# Side-chain requirements of a nanobody against phosphoribosylglycinamide formyltransferase

A largely helical surface that mixes acidic, basic and nonpolar side chains poses a problem of balance: a binder must cover the nonpolar groups while compensating any charges it takes out of water. The target here, a phosphoribosylglycinamide formyltransferase from Actinomycetota (possibly a single domain of it), presents such a surface to a nanobody. All structures and binding changes below are computational predictions, not experimental observations.

Target sequence: MLKIRQICLNFPETEERLNHGMPAFAVKNRSAFVFVQESKQRKNASIWFKALREVQEELIEQDPDRFFAPPYLGPAGWAGLRLDIDLDWSEVAQAMEEAWRLVAPKRAIKELDEATL

Starting nanobody: QLQLVESGGGLVQAGGSMRLSCAASGSFFGPKMGWHRQAPGKQRELVAAIGDDVTKYDDSVKGRFTISRDNTKNTVYLQMNSLKVEDTAVYYCARVLIGLDGVEVYWGQGTQVTVSS

Co-folded model of the target and the binder:
């Protein structure tokens, strides 16, 4: 959880929200791009992140042990990643940035690109 | 894991043209890609970088080099025209992302470009 927050809050115009007690990160005045799903009973934590459908399908096809179609959002192309495994944090960071880029306004994307290019 | 593979380098006469390609492997393709180069005895320097709505070029290559990408193929290109002997270097593809420790840069293996007079 802390590492996801650390990555996501580095994106321009991004804020943390609660959706029925579930942490989410969203662009201000726009939709969420990631939800953090935790289960106390099974310790099967995951993130659900916005993606293009072809990306969702490729992730699940190539690595179904780590990636899945989350409830409710899977039909819309969102992807899930299990957090109860050994994580590649550069991969997680890429997933978060790509999800953010799908919802962020052009001015915010340009701000990030100009600051990091 | 993210891997970057450069191709297209080789020997070219001054005034000639060459196109470099960089294919990104792994689960995610990001829009923040760049080309750097390192001449013998010199430090690695930025040549060109591309984001969603932003491109950046070193002054020494403006008007001669063009960076572009094909998001459907996870590939970034560097078109090099009007090549000069001083363009001789190892050219590296780079990916820039926001990670846990801030800005992180991932490098390819490099491809040699040699411009002969």
């Amino acid at each position: 959880m802390l590492k996801i927050r650390q990555i996501c809050l580095n994106f321009p115009e991004t804020e943390e929200r609660l959706n029925h007690g579930m942490p989410a990160f969203a662009v201000k005045n726009r939709s969420a791009f990631v939800f953090v799903q935790e289960s106390k009973q099974r310790k099967n934590a995951s993130i659900w992140f916005k993606a293009l459908r072809e990306v969702q399908e490729e992730l699940i096809e190539q690595d179904p042990d780590r990636f899945f179609a989350p409830p409710y959002l899977g039909p819309a192309g969102w992807a899930g990643l299990r957090l109860d495994i050994d994580l590649d944090w550069s991969e997680v960071a890429q997933a978060m940035e790509e999800a953010w880029r799908l919802v962020a306004p052009k001015r915010a994307i340009k701000e990030l690109d100009e600051a990091t290019l | 894991q993210l891997q970057l593979v450069e191709s297209g380098g080789g020997l070219v006469q001054a005034g000639g043209s060459m196109r470099l390609s960089c294919a990104a492997s792994g689960s995610f393709f990001g829009p923040k890609m760049g080309w750097h180069r390192q001449a013998p005895g010199k430090q690695r320097e930025l040549v060109a970088a591309i984001g969603d709505d932003v491109t950046k070029y070193d002054d020494s290559v403006k008007g001669r080099f063009t960076i572009s990408r094909d998001n459907t193929k996870n590939t970034v290109y560097l078109q090099m025209n009007s090549l000069k002997v001083e363009d001789t270097a190892v050219y590296y593809c780079a990916r820039v992302l926001i990670g846990l420790d801030g800005v992180e840069v991932y490098w390819g293996q490099g491809t040699q470009v040699t411009v002969s007079s």

Numbering is sequential along each chain and follows no antibody scheme. Every mutation is in the binder, and each mutant is made from and compared with the current lead, initially the starting nanobody.

## 1. R95L and G99Q

Together, the CDR3 mutations R95L and G99Q give a large predicted loss of binding. In the current lead, R95 hydrogen-bonds to target Q94 and forms a salt bridge with target E98, while G99 grazes target I7, N10 and A93. The mutant cannot be placed reliably on the target, and this comparison does not separate the two mutations.

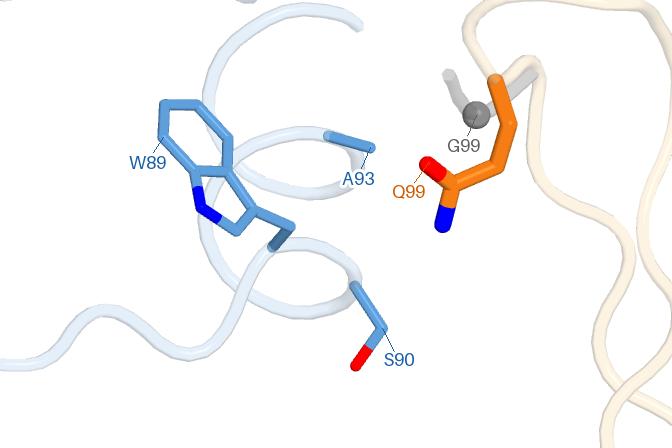
G99Q with target W89, S90 and A93, showing the old side chain in gray, the new one in orange and target residues in blue. Here and below, any dashes link polar atoms that lie close in one sampled model; only those that persist from model to model count as bonds in the text.

## 2. F28S and G51N

F28S in CDR1, combined with G51N in CDR2, is predicted to weaken binding greatly. Binder F28 rests against target F49, L59, E91, Q94 and A95, whereas G51 only skims target D113 and L117. No dependable complex emerges. Lost nonpolar coverage, crowding by the asparagine, or both could be responsible.

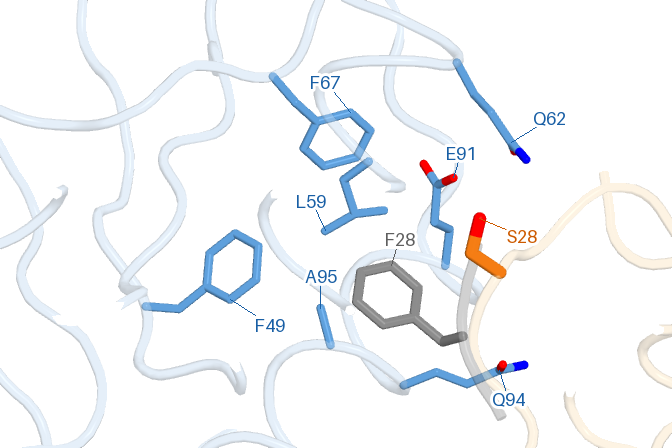
F28S among target residues including F49, L59, F67 and A95.

## 3. I98H

The CDR3 mutant I98H is predicted to bind worse. The isoleucine nestles against target N10, F11 and L112, but the contacts of histidine are uncertain because the mutant has no well-defined placement. A flat, polar ring plausibly suits the target's phenylalanine and leucine less well than a branched hydrocarbon does.

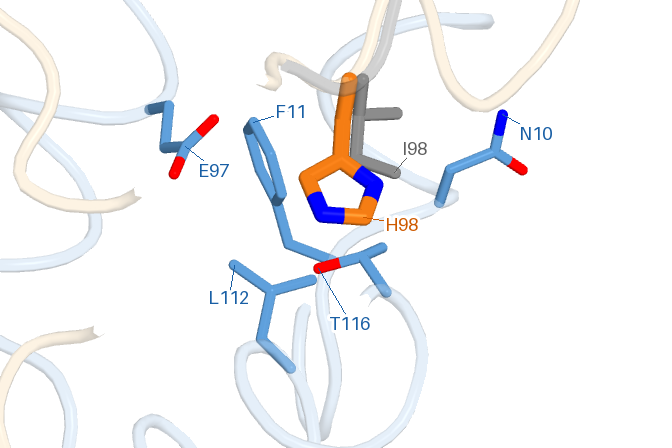
I98H with target N10, F11, E97, L112 and T116.

## 4. R95K

R95K leaves predicted affinity essentially unchanged and is not carried forward. Lysine only brushes target Q94, giving up arginine's hydrogen bond there and its salt bridge to target E98. Elsewhere, binder G99 gains a backbone hydrogen bond to target N10, and binder V103 settles against target T116. Either these contacts compensate, or the arginine's bonds contribute little.

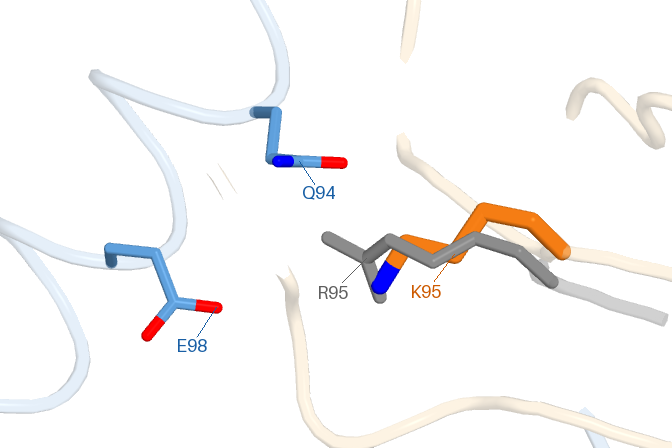
R95K beside target Q94 and E98.

## 5. P31D

With P31D in CDR1, the modelled interaction gets weaker. The proline lies against target R101, and the mutant's binding geometry is unresolved. Aspartate could in principle pair with that arginine, but target E97 and E98 are also nearby, so repulsion and lost nonpolar contact may outweigh any attraction.

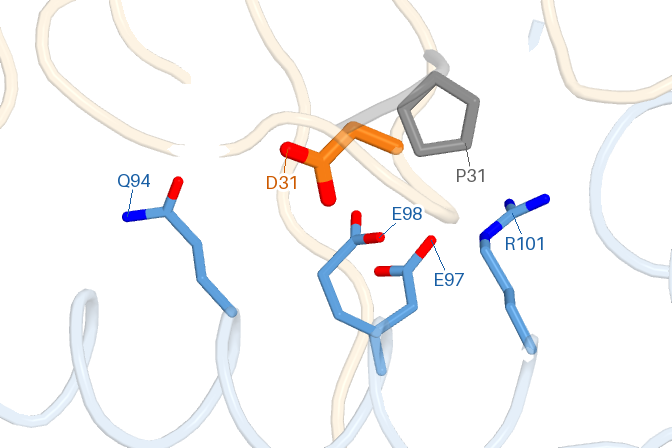
P31D laid onto the earlier design's pose, with target Q94, E97, E98 and R101.

## 6. G99S

Predicted affinity is far lower for G99S. The glycine makes only marginal contact with target I7, N10 and A93, yet serine leaves no credible bound arrangement. Glycine may be needed because it fits a tight space or permits an unusual loop conformation. This also makes G99Q a plausible cause of the loss in mutant 1.

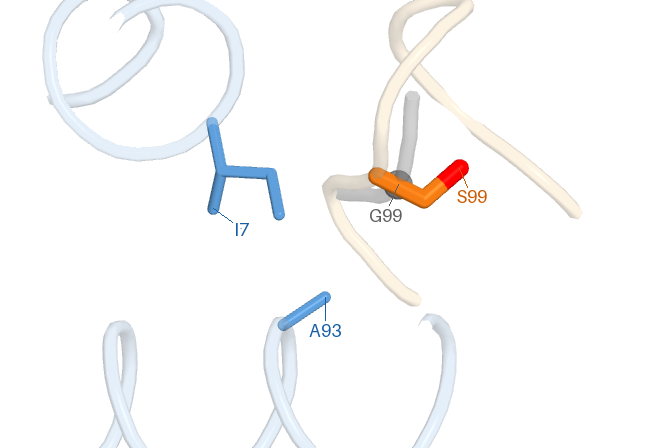
G99S near target I7 and A93.

## 7. K32V and G51A

Pairing K32V in CDR1 with G51A in CDR2 produces a large predicted loss. Binder K32 forms a salt bridge with target E97, hydrogen-bonds to T116 and touches L117, although it lies near the like charge of target R101. Valine cannot supply those polar bonds, and alanine adds bulk near target D113 and L117. The mutant's placement is uncertain, as is each mutation's share of the loss.

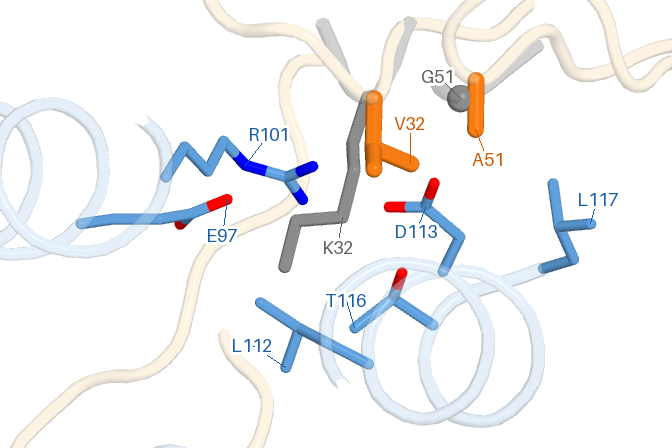
K32V and G51A with target E97, R101, D113, T116 and L117.

## 8. S27G and G99S

The mutant carrying S27G and G99S is predicted to bind much worse. S27G removes the CDR1 side chain that hydrogen-bonds to target E91, and no trustworthy complex results. Because G99S alone already gives a large loss, little can be concluded about binder position 27.

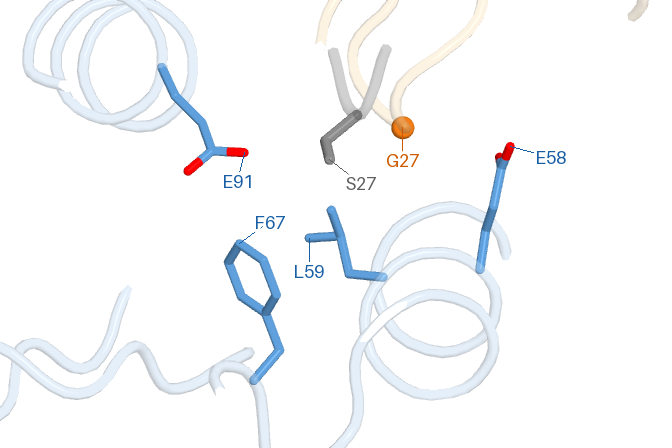
S27G with target E58, L59, F67 and E91.

## 9. V103R

V103R in CDR3 is predicted to strengthen binding, and this mutant becomes the current lead. Valine scarcely reaches target T116, whereas arginine lies against it and hydrogen-bonds to its backbone. The longer side chain probably helps by carrying a donor to the end of a target helix, where backbone carbonyls often lack partners.

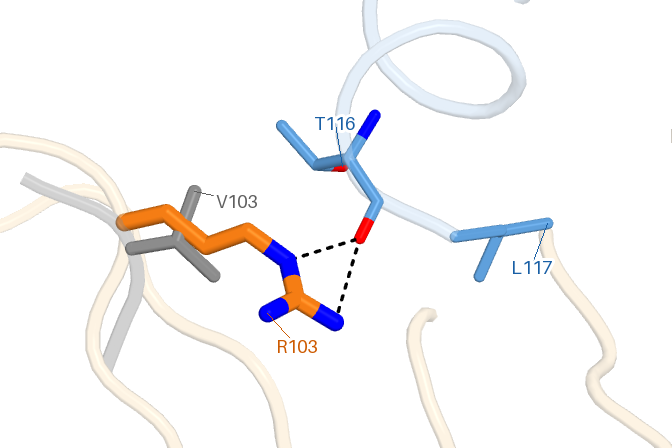
V103R beside target T116 and L117.

## 10. G99V

Adding G99V to the current lead makes the modelled interaction much weaker. A branched side chain replaces the glycine next to target I7, N10 and A93, and the binder no longer adopts a convincing bound position. Since polar serine and nonpolar valine both fare badly, space or backbone geometry is a likelier constraint than polarity.

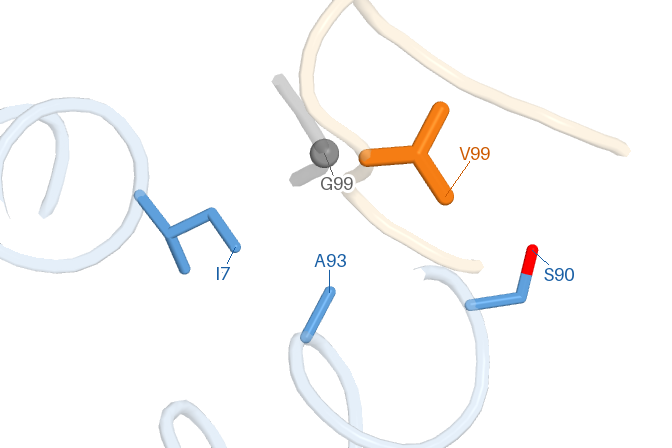
G99V near target I7, S90 and A93.

## 11. F28H

F28H is predicted to bind about as well as the current lead, which stays in place. Histidine keeps contact with target L59 and reaches V55, but leaves F49, E91, Q94 and A95. Binder K56 and Y106 gain hydrogen bonds to the target's L117 backbone and S90, respectively, while binder L97 loses contact with target Q94. A different ring appears tolerable, perhaps because these changes offset one another.

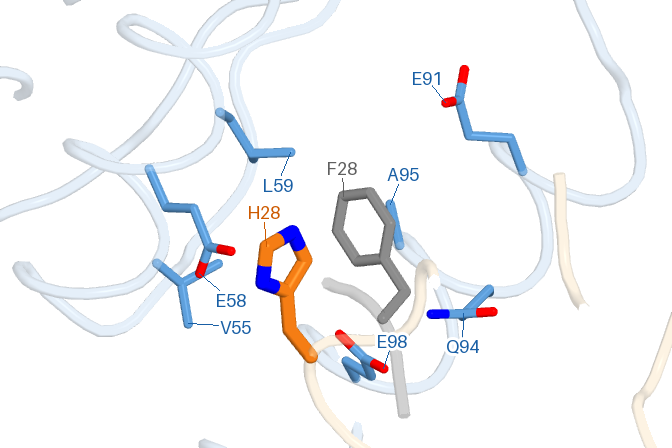
F28H among target residues including V55, L59, E91, Q94 and A95.

## 12. G51E

G51E brings a large predicted loss. The glycine sits at the fringe of target D113 and L117, and the mutant yields no reliable structure of the complex. Glutamate would add both bulk and a negative charge near D113. The losses in the paired mutants containing neutral asparagine or alanine are compatible with a size limit, though they do not establish one.

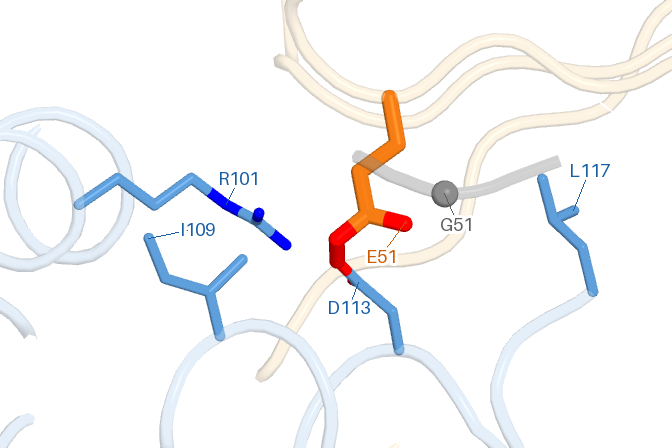
G51E with target R101, I109, D113 and L117.

## 13. A49V

Predicted affinity is lower with A49V in CDR2. Both side chains touch target L117, but binder K32 loses its salt bridge to target E97, and binder D52 loses its contact with target I109 and its backbone hydrogen bond to D113. New contacts from binder P31 to target E98 and from binder R103 to the target's L117 backbone apparently fall short of compensating. The bulkier valine may shift the neighbouring loops.

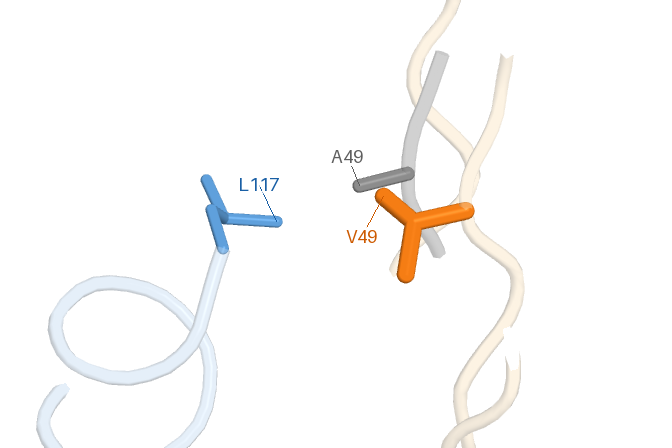
A49V beside target L117.

## 14. R95P

R95P is predicted to weaken binding. In the current lead the arginine only grazes target Q94, as does proline, so local contacts do not explain the result. Binder F28 separates from target F49 and E91, and binder V54 from target K110, while binder L100 gains contact with target A93. Proline's constrained backbone may distort the base of CDR3 and alter the wider fit.

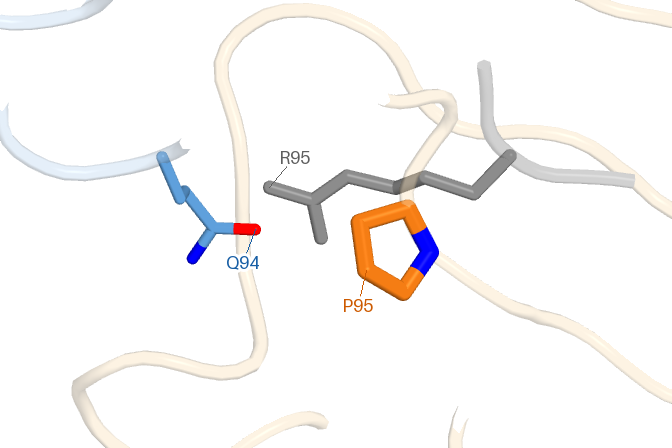
R95P beside target Q94.

## 15. P31F

P31F gives a large predicted gain and joins V103R in the current lead. Proline contacts target R101, whereas phenylalanine spreads across both E98 and R101. Binder S27 also comes to rest against target E58 and L59, and binder F28 against target V55. The ring probably covers the hydrocarbon portions of E98 and R101 without the charge that aspartate brings, and it may help CDR1 sit closer.

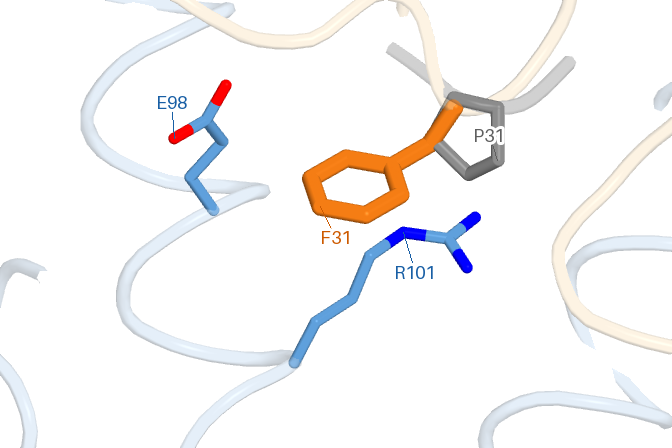
P31F with target E98 and R101.

## 16. G102A

The modelled interaction gets far weaker with G102A in CDR3. Glycine and alanine both have only a glancing contact with target N10. Binder G99 and L100 gain contacts with target N10 and Q6, but binder S27, F28 and F29 lose theirs with target E58, V55 and L52, respectively. Local contacts offer no explanation, though an altered CDR3 turn could pull CDR1 away.

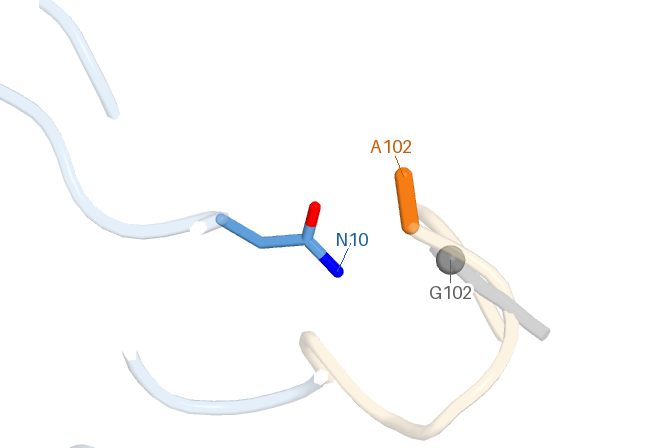
G102A near target N10.

## 17. R95L and Y106H

With R95L and Y106H in CDR3, predicted affinity is higher, and both mutations enter the current lead. Leucine gives up arginine's hydrogen bond to target Q94 and hardly contacts it, while histidine hydrogen-bonds to target S90, which tyrosine simply rests against. Binder F28 trades target V55 for F67, binder S27 leaves target E58 and L59, and binder D52 approaches the like-charged target D113. Neither mutation can be credited alone, but the acceptance of leucine here further implicates G99Q in mutant 1.

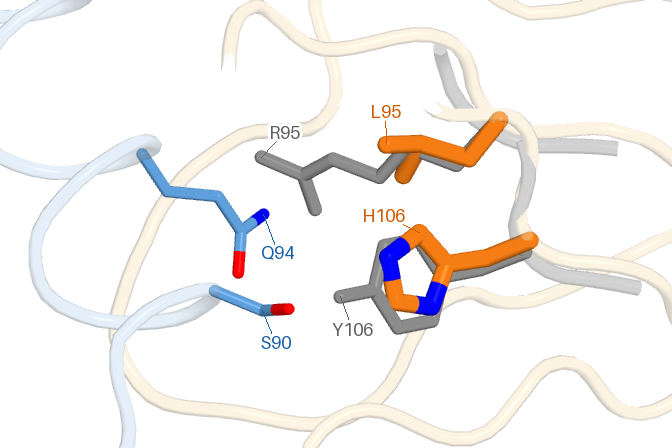
Y106H and R95L with target S90 and Q94.

## What the predictions favor

The best design carries P31F, R95L, V103R and Y106H. It is predicted to bind far better than the starting nanobody, and its interface is modelled with confidence.

Final nanobody: QLQLVESGGGLVQAGGSMRLSCAASGSFFGFKMGWHRQAPGKQRELVAAIGDDVTKYDDSVKGRFTISRDNTKNTVYLQMNSLKVEDTAVYYCALVLIGLDGREVHWGQGTQVTVSS

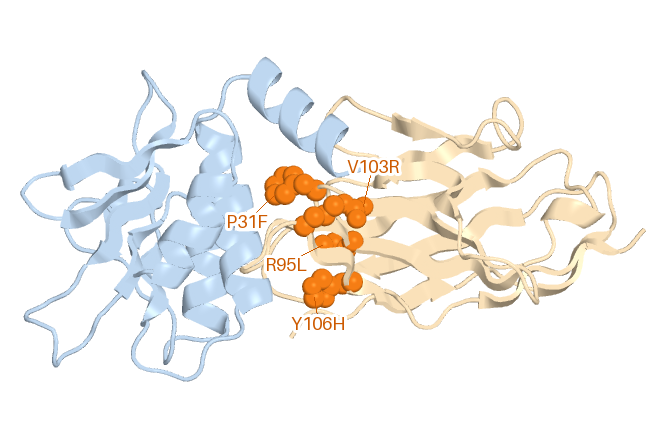
The whole final complex, with the target in pale blue, the binder in pale orange and side chains that differ from the start as orange spheres.

The predictions favor rings in CDR1 and nonpolar anchors in CDR3. The clearest gain comes from phenylalanine at binder position 31, across target E98 and R101. Binder F28 covers the patch around target F49 and L59, although histidine is tolerated there. Binder I98 meets target F11 and L112, and binder L100, which is not varied, meets target I7 and W89.

Polar contacts complete the interface. A long hydrogen-bond donor is favored at binder position 103, reaching the backbone of target T116. The final model also pairs binder K32, D52 and D53 with target E97, R101 and K106, respectively, though these salt bridges are not tested individually. Binder position 95 appears not to need a charge, as leucine is favored there together with a histidine at 106 that bonds to target S90.

The predictions disfavor replacing binder glycines 51, 99 and 102, despite their sparse contacts. They also argue against aspartate at binder position 31, valine at 49, proline at 95 and histidine at 98. This target appears to reward side chains that extend contact, provided the small residues that probably shape the loops are kept.